# Mutating a minibinder against a CdiI immunity protein

The target is a CdiI immunity protein domain-containing protein from Pseudomonadaceae.

Target sequence: MGVLEVCLDVLEIRNWISEKLMLIRSDISKEAFSDISHYMTHGEYEMAFEYLLLEVMDLKLNEKFIDGEVVEIAVCLGLDRDYHYDENFWQRLSSIWGRILYEVAES

Starting binder, 75 residues: MDEKLKKIIKNFSESDDFFAELIKEFIDVPESEKSKVLKFLVKEIIKLNPELNSSKSKRKIYKRLFDNYYKLKDQ

Here is the predicted structure of the unmutated complex.
């Protein structure tokens, strides 16, 4: 079931993750920030992205991520068909962001 | 190696000694294969310790393995 959407390049994905991590820096633990940052410095963007979005979803920070690229980046990273930490990651992500984007479009 | 690996994993503990011993078996794997090795080890840990099958536990386990991989590489 491969990737059916346009994929961003690695640099764009790295920059996106870095920007969003800084956006929620004060909302997450120092441990989580350090862990995600450490993955980023080693180019482990799949692990960093899933960790970041799990923090966002677990802490209910979704409205800080009203961003059309979340789902696209997840697909580009293969997280629509695989996972590292949460077997339900894709189901949670696509459901939450689908609802958020519909609500924004209707407002 | 499978038998040795299973013995190590069956004695799971949240200590640096456990993670260092486990990752030491794979220290010669090139960095390009690191992600595959880490994913494999997490799956094997969960297989033999199913009570650890949660997102938060796996995030901790992944990070401990990751940190110990680089700790041993830097020696």
């Amino acid at each position: 079931m491969g990737v059916l959407e346009v994929c961003l390049d690695v640099l764009e994905i790295r920059n996106w993750i870095s920007e969003k991590l800084m956006l929620i820096r004060s909302d997450i633990s120092k441990e989580a920030f350090s862990d995600i940052s450490h993955y980023m410095t080693h180019g482990e963007y799949e692990m960093a992205f899933e960790y970041l979005l799990l923090e966002v979803m677990d802490l209910k920070l979704n409205e800080k991520f009203i961003d059309g690229e979340v789902v696209e980046i997840a697909v580009c990273l293969g997280l629509d068909r695989d996972y590292h930490y949460d077997e339900n990651f894709w189901q949670r992500l696509s459901s939450i962001w689908g609802r958020i984007l519909y609500e924004v479009a209707e407002s | 190696m499978d038998e040795k690996l299973k013995k190590i994993i069956k004695n799971f503990s949240e200590s640096d000694d456990f993670f260092a011993e486990l990752i030491k078996e794979f220290i010669d794997v090139p960095e390009s294969e690191k992600s595959k090795v880490l994913k494999f080890l997490v799956k094997e840990i969960i297989k033999l310790n199913p009570e650890l099958n949660s997102s938060k536990s796996k995030r901790k386990i992944y990070k401990r393995l990751f940190d110990n991989y680089y700790k041993l590489k830097d020696q």

All structures and binding outcomes here are predicted by computation, not measured.

## Trial 1: Tyr62Gln

Tyr62Gln probably makes a far worse binder than the starting design. On the binder's fourth helix, Tyr62 lies against the target's Met47, His84 and Tyr85. Glutamine still reaches Met47 and adds a hydrogen bond to Tyr85, but loses His84. The bond seems poor compensation for a broad aromatic face, and the starting sequence remains the working design.

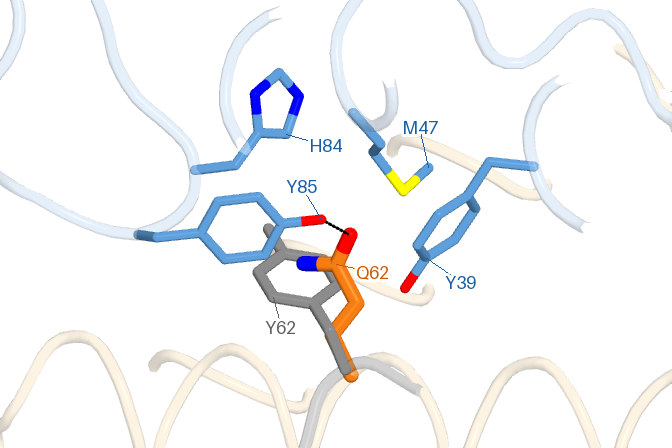
Tyr62Gln, with the old side chain in gray, the new one in orange, and the target's Tyr39, Met47, His84 and Tyr85 in blue. Dashes in these pictures mark polar contacts in a single prediction; only those that persist from model to model count as bonds in the text.

## Trial 2: Lys34Arg

The Lys34Arg variant's affinity is estimated to be close to that of the working design. Arginine keeps this third-helix position's salt bridge to the target's Glu44, packs against that residue and hydrogen-bonds to the backbone of target His42. Losses elsewhere, including the hydrogen bond from binder Ser35 to Glu44, may offset these gains. The mutation is not kept.

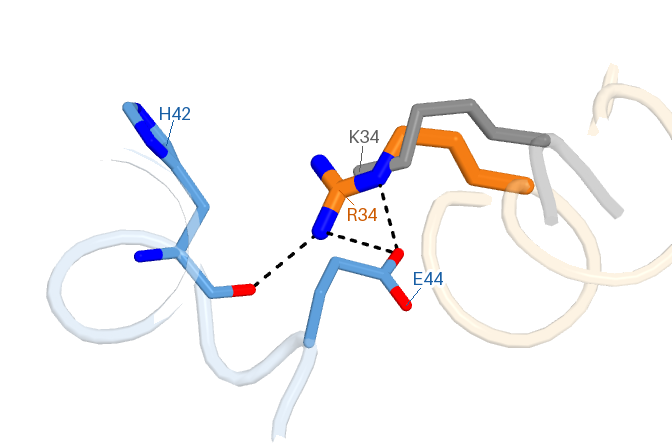
Lys34Arg beside the target's His42 and Glu44.

## Trial 3: Lys39Arg, Tyr62Arg and Tyr70Phe

With Lys39Arg, Tyr62Arg and Tyr70Phe in place, the binder is predicted to bind far worse. Originally, binder Lys39 pairs with the target's Asp82 and the backbone of its Tyr83, while binder Tyr70 rests on target His42. The variant cannot be placed reliably, so its contacts are unknown. Losing the ring at 62 is a plausible but unisolated cause, and all three mutations are dropped.

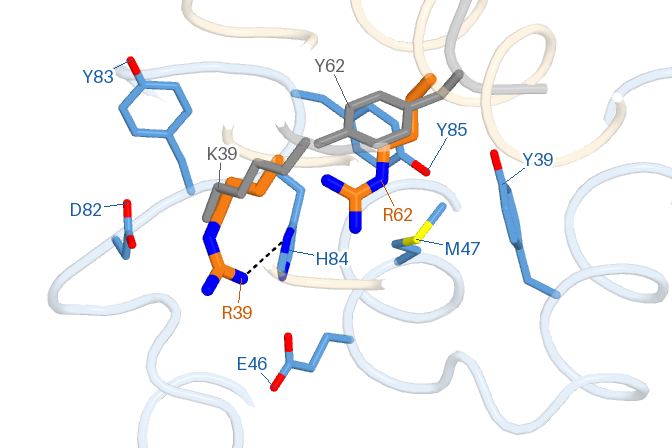
Tyr62Arg and Lys39Arg, with target residues including Met47, Asp82, Tyr83, His84 and Tyr85.

## Trial 4: Ser55Ile, Arg59Trp and Asp67Thr

If you make Ser55Ile, Arg59Trp and Asp67Thr, predicted binding drops sharply. Isoleucine lies against the target's Tyr85 and Asp86, which serine only grazes. Tryptophan retains packing on target Tyr51 and Tyr85, but gives up arginine's contact with Leu54 and its salt bridges to Glu55 and Asp58. Threonine loses the hydrogen bond to target His38. Leaving the acidic patch unpaired may be costly, though the effects cannot be separated. None is kept.

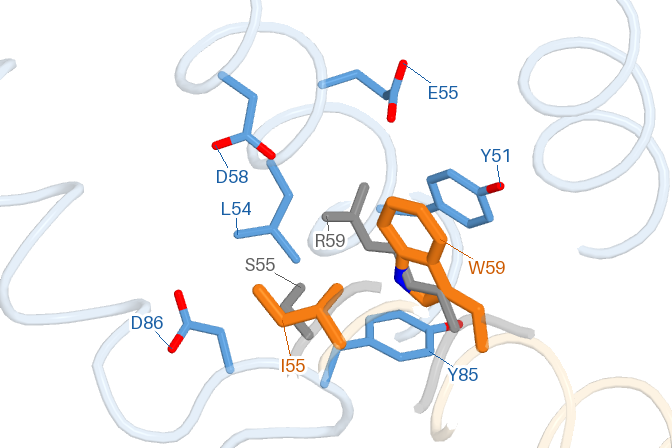
Arg59Trp and Ser55Ile among the target's Tyr51, Leu54, Glu55, Asp58, Tyr85 and Asp86.

## Trial 5: Lys63Ala

With Lys63Ala introduced, predicted affinity rises. On the fourth helix, lysine packs against the target's Asp35, His38 and Tyr39, with a salt bridge to Asp35 and a hydrogen bond to His38. Alanine keeps only the packing on Asp35 and a backbone hydrogen bond to Tyr39, while binder Tyr70 gains contact with His38.

The contacts do not readily explain the improvement. Perhaps lysine crowds this spot, or its polar bonds fail to repay the cost of shedding water. This variant becomes the working design.

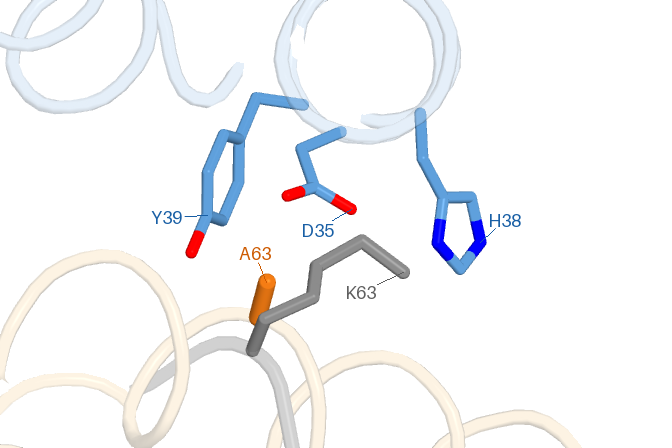
Lys63Ala facing the target's Asp35, His38 and Tyr39.

## Trial 6: Tyr62Phe

Tyr62Phe is probably a neutral change. Phenylalanine covers the target's Met47, His84 and Tyr85 just as tyrosine does. Read alongside the glutamine result, this suggests that the ring matters and its hydroxyl is dispensable. The working design keeps tyrosine.

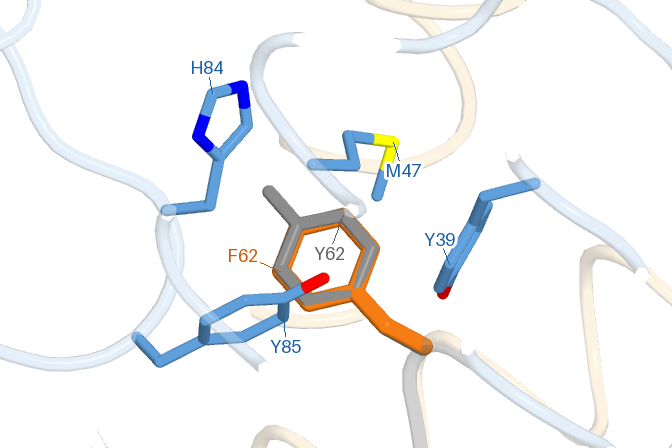
Tyr62Phe with the target's Tyr39, Met47, His84 and Tyr85.

## Trial 7: Asp67Glu

The estimated affinity of the Asp67Glu variant is about that of the working design. Aspartate hydrogen-bonds to the target's His38 but sits near the like charge of its Asp35. The longer glutamate escapes that repulsion and only brushes His38, while binder Arg64 gains salt bridges to target Glu31 and Asp35. These changes may roughly cancel, and aspartate stays.

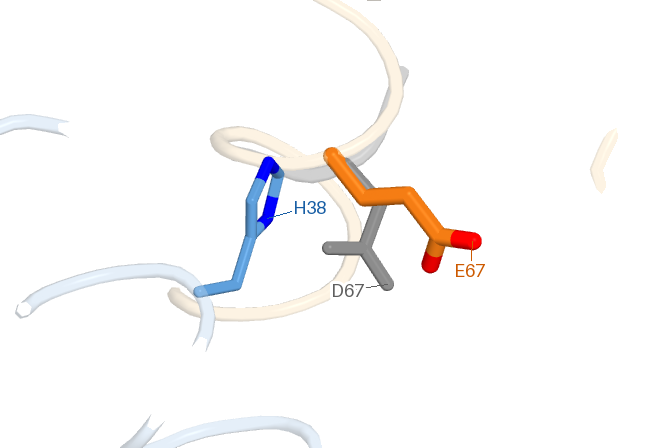
Asp67Glu next to the target's His38.

## Trial 8: Leu41Ile, Arg64Ala and Tyr70Gln

Carrying Leu41Ile, Arg64Ala and Tyr70Gln, the binder is expected to bind much more weakly. Binder positions 41 and 64 make no lasting target contact before or after. Tyr70 spans the target's His38 and His42, whereas glutamine reaches only His42, and binder Asp67 also loses its bond to His38. Uncovering that histidine could explain the decline, although the other mutations might disturb the binder's fold or charge balance. The set is discarded.

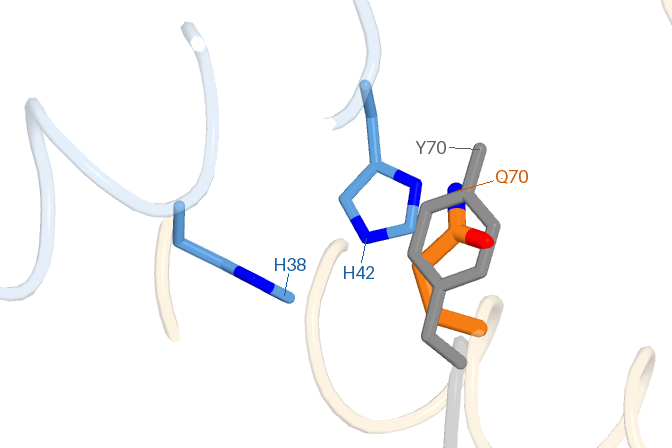
Tyr70Gln beside the target's His38 and His42.

## Trial 9: Lys34Arg, Asp67Asn and Tyr70Phe

Make Lys34Arg, Asp67Asn and Tyr70Phe together, and predicted binding goes up. Arginine again supplements the salt bridge to target Glu44 with packing and a bond to the backbone of His42, and binder Leu38 settles against target Met47. Asparagine keeps the hydrogen bond to target His38 without placing a negative charge near Asp35. Phenylalanine still covers both histidines.

Lys34Arg alone was neutral in an earlier background, and no single mutation can be credited here. All three enter the working design.

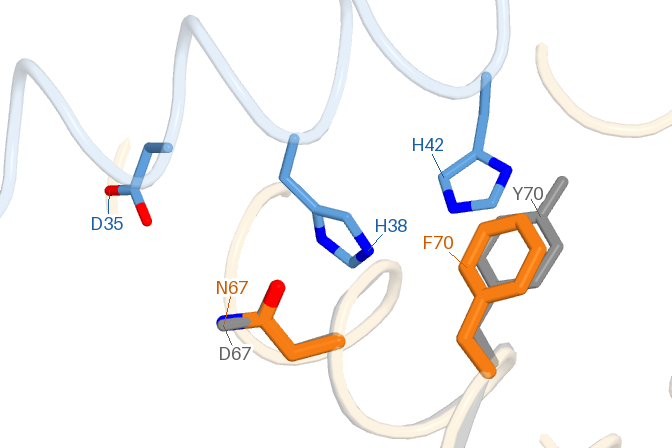
Tyr70Phe and Asp67Asn with the target's Asp35, His38 and His42.

## Trial 10: Phe66Tyr, Asn67Asp and Phe70Leu

With Phe66Tyr, Asn67Asp and Phe70Leu introduced, computed affinity falls steeply. Binder Phe66, on the fourth helix, nestles among the target's His38, Tyr39, His42 and Glu44. Tyrosine gains contact with target Met47 and a hydrogen bond to Glu44, but leaves His42. Aspartate hardly reaches His38, and leucine touches only His42. A looser hold on the histidine pair may be responsible, and the mutations are set aside.

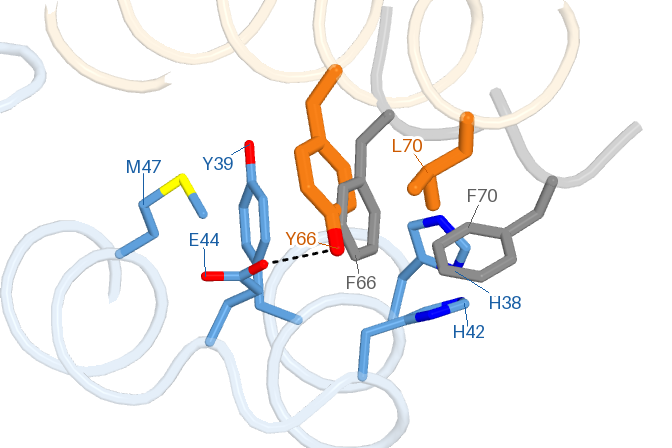
Phe66Tyr and Phe70Leu with the target's His38, Tyr39, His42, Glu44 and Met47.

## Trial 11: Asn67Asp

Asn67Asp alone probably leaves binding about the same. Aspartate preserves the hydrogen bond to the target's His38 and restores the like charge near its Asp35. That repulsion seems to cost little, so this position is unlikely to explain trial 9 or trial 10 by itself. Asparagine stays.

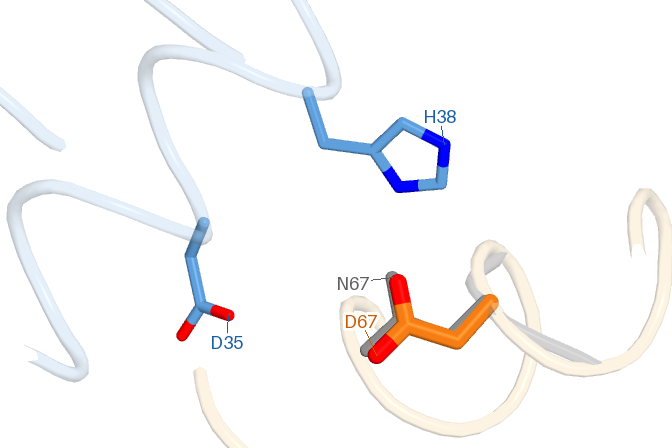
Asn67Asp near the target's Asp35 and His38.

## Trial 12: Arg34Tyr, Ser55Tyr and Arg59Trp

The variant with Arg34Tyr, Ser55Tyr and Arg59Trp is estimated to have far lower affinity than the working design. It removes the arginines that pair with the target's Glu44, Glu55 and Asp58, and puts a bulky ring in place of a small serine. No dependable binding arrangement emerges, so lost charge pairing is only a possible explanation. None is carried forward.

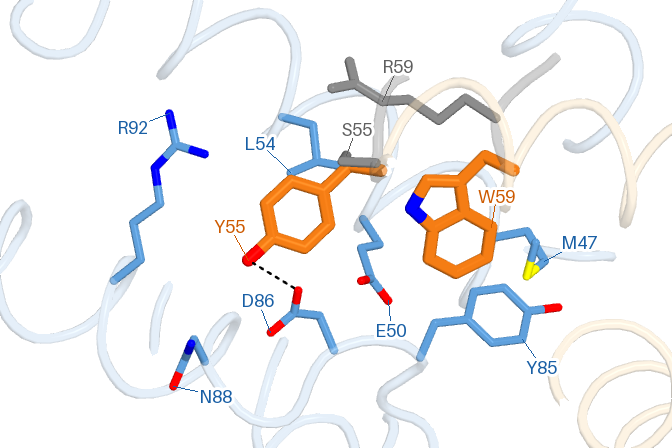
Arg59Trp and Ser55Tyr, with target residues including Leu54, Tyr85 and Asp86.

## Trial 13: Phe66Tyr

With only Phe66Tyr in place, the binder is predicted to bind far worse. The ring loses the target's His38 and His42, retains Tyr39 and Glu44, and picks up Met47. Binder Arg34 also loses its bond to the His42 backbone, and binder Leu38 leaves Met47. The site appears too snug for an added hydroxyl, which could by itself account for trial 10. Phenylalanine is retained.

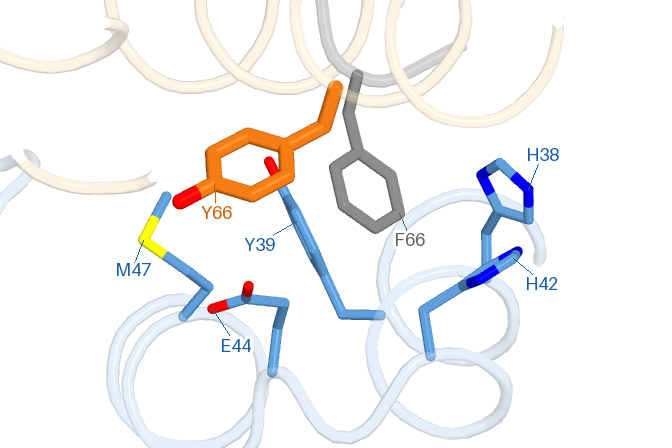
Phe66Tyr among the target's His38, Tyr39, His42, Glu44 and Met47.

## Trial 14: Tyr62Asp

If you make Tyr62Asp, modelled binding goes down. Aspartate hydrogen-bonds to the target's Tyr39 and still touches its Tyr85, but abandons Met47 and His84. As with glutamine, a new polar bond apparently cannot replace the ring's packing. The mutation is not adopted.

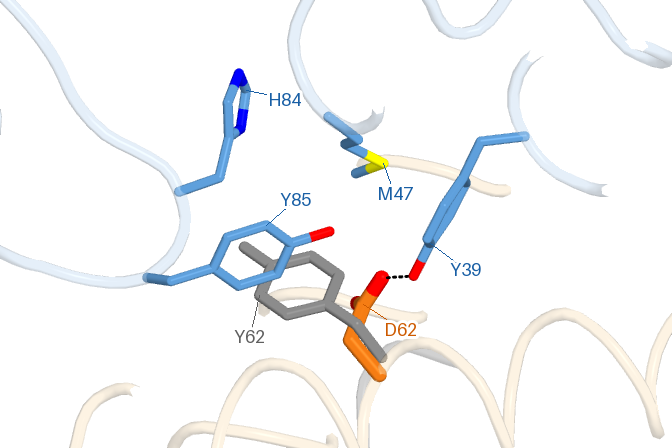
Tyr62Asp with the target's Tyr39, Met47, His84 and Tyr85.

## Trial 15: Phe66Leu

With Phe66Leu introduced, predicted affinity falls sharply. Leucine reaches the target's His38 and Tyr39 but not His42 or Glu44, and binder Phe70 slips off His38. Since both leucine and tyrosine lose His42, the site seems to need phenylalanine's particular shape as well as its hydrophobicity. Phe66 stays.

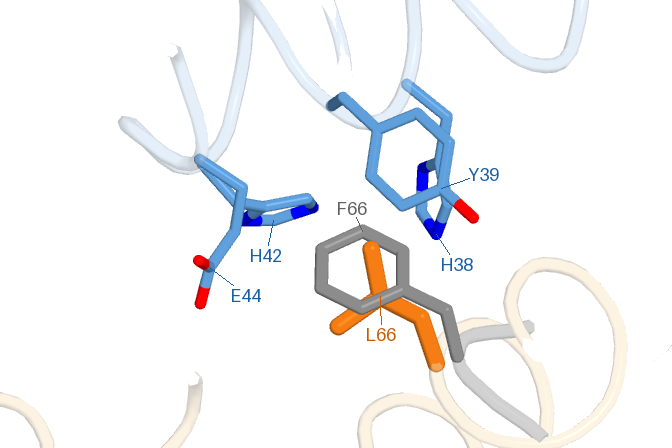
Phe66Leu facing the target's His38, Tyr39, His42 and Glu44.

## Trial 16: Ile9Val, Glu14Gly and Phe70Trp

Ile9Val, Glu14Gly and Phe70Trp together probably make a worse binder. Position 9, in the binder's first helix, and position 14, in a loop, have no persistent target contact in either form. Tryptophan covers the target's His38 and His42 as phenylalanine does. The contacts leave the decline unexplained, and the set is dropped.

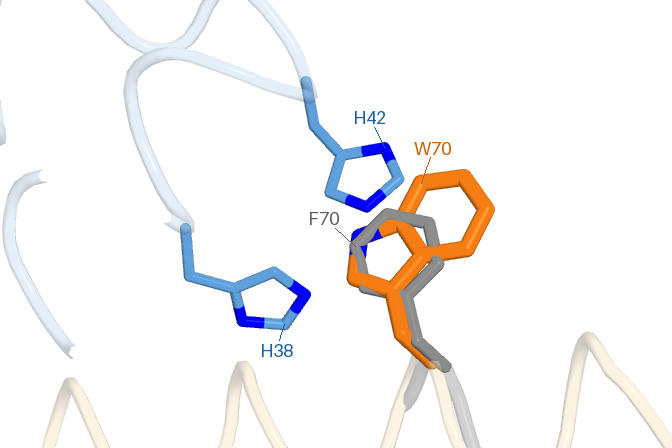
Phe70Trp against the target's His38 and His42.

## Trial 17: Glu31Leu, Lys58Gln and Phe66Leu

Affinity with Glu31Leu, Lys58Gln and Phe66Leu is estimated to be far below that of the working design. Beforehand, binder Glu31 has no stable target contact and binder Lys58 lies on the target's Tyr85. The variant's placement is too uncertain to assign new contacts. Phe66Leu is damaging enough alone, so little can be inferred about its companions. None is kept.

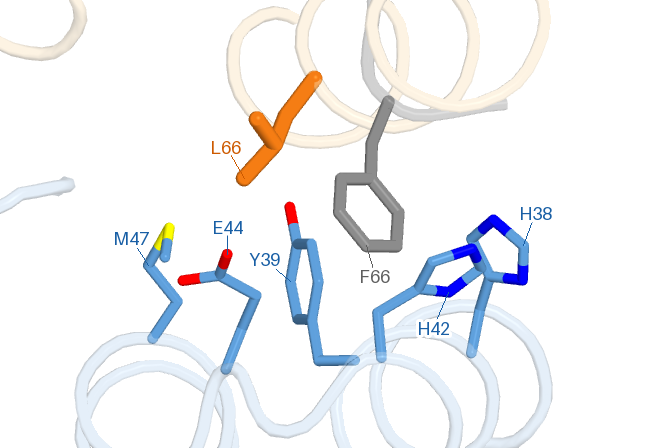
Phe66Leu with the target's His38, Tyr39, His42, Glu44 and Met47.

## Trial 18: Ser35His

With Ser35His in place, the binder is expected to bind much less well. This third-helix serine only skims the target's Glu44 and Met47, and histidine makes no sustained contact. However, binder Arg34 loses its bond to the backbone of target His42, and binder Leu38 loses Met47. The larger side chain may push this helix out of position. Serine stays.

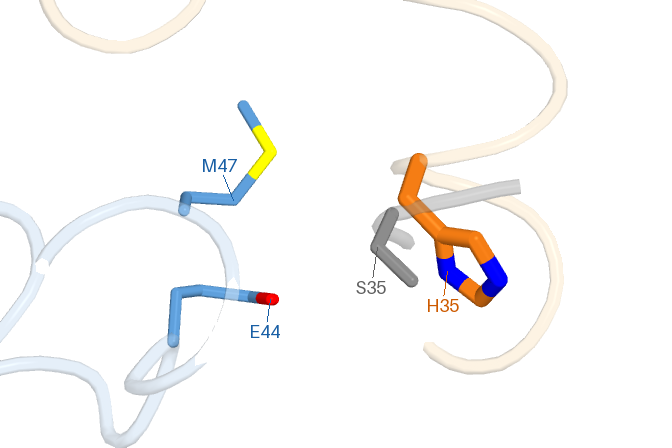
Ser35His near the target's Glu44 and Met47.

## The final design

The best design overall comes from trial 9 and carries Lys34Arg, Lys63Ala, Asp67Asn and Tyr70Phe. It is predicted to bind far better than the starting design, with a confidently modelled interface.

Final sequence: MDEKLKKIIKNFSESDDFFAELIKEFIDVPESERSKVLKFLVKEIIKLNPELNSSKSKRKIYARLFNNYFKLKDQ

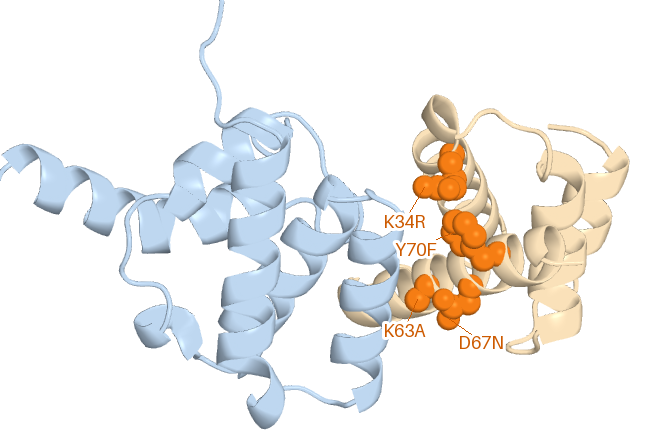
The final complex, with the target in pale blue, the binder in pale orange and the side chains that differ from the start as orange spheres.

## What this target wants from a binder

The predictions favor aromatic packing along the binder's fourth helix. Position 66 needs phenylalanine against the target's His38, Tyr39, His42 and Glu44. Position 62 accepts tyrosine or phenylalanine over target Met47, His84 and Tyr85. Phenylalanine at 70 spans the target's His38 and His42, though that position is never varied alone. Alanine is preferred to lysine at 63, while 67 tolerates asparagine, aspartate or glutamate.

Positive charges complete the modelled interface: binder Arg34 meets target Glu44, Lys39 meets Asp82, and Arg59 meets Glu55 and Asp58. These seem worth preserving, although the charges at 34 and 59 are removed only alongside other mutations, and 39 is never made neutral.

The predictions disfavor glutamine or aspartate at 62, tyrosine or leucine at 66, and histidine in place of the small serine at 35. On this surface, a close fit appears to matter more than an extra hydrogen bond.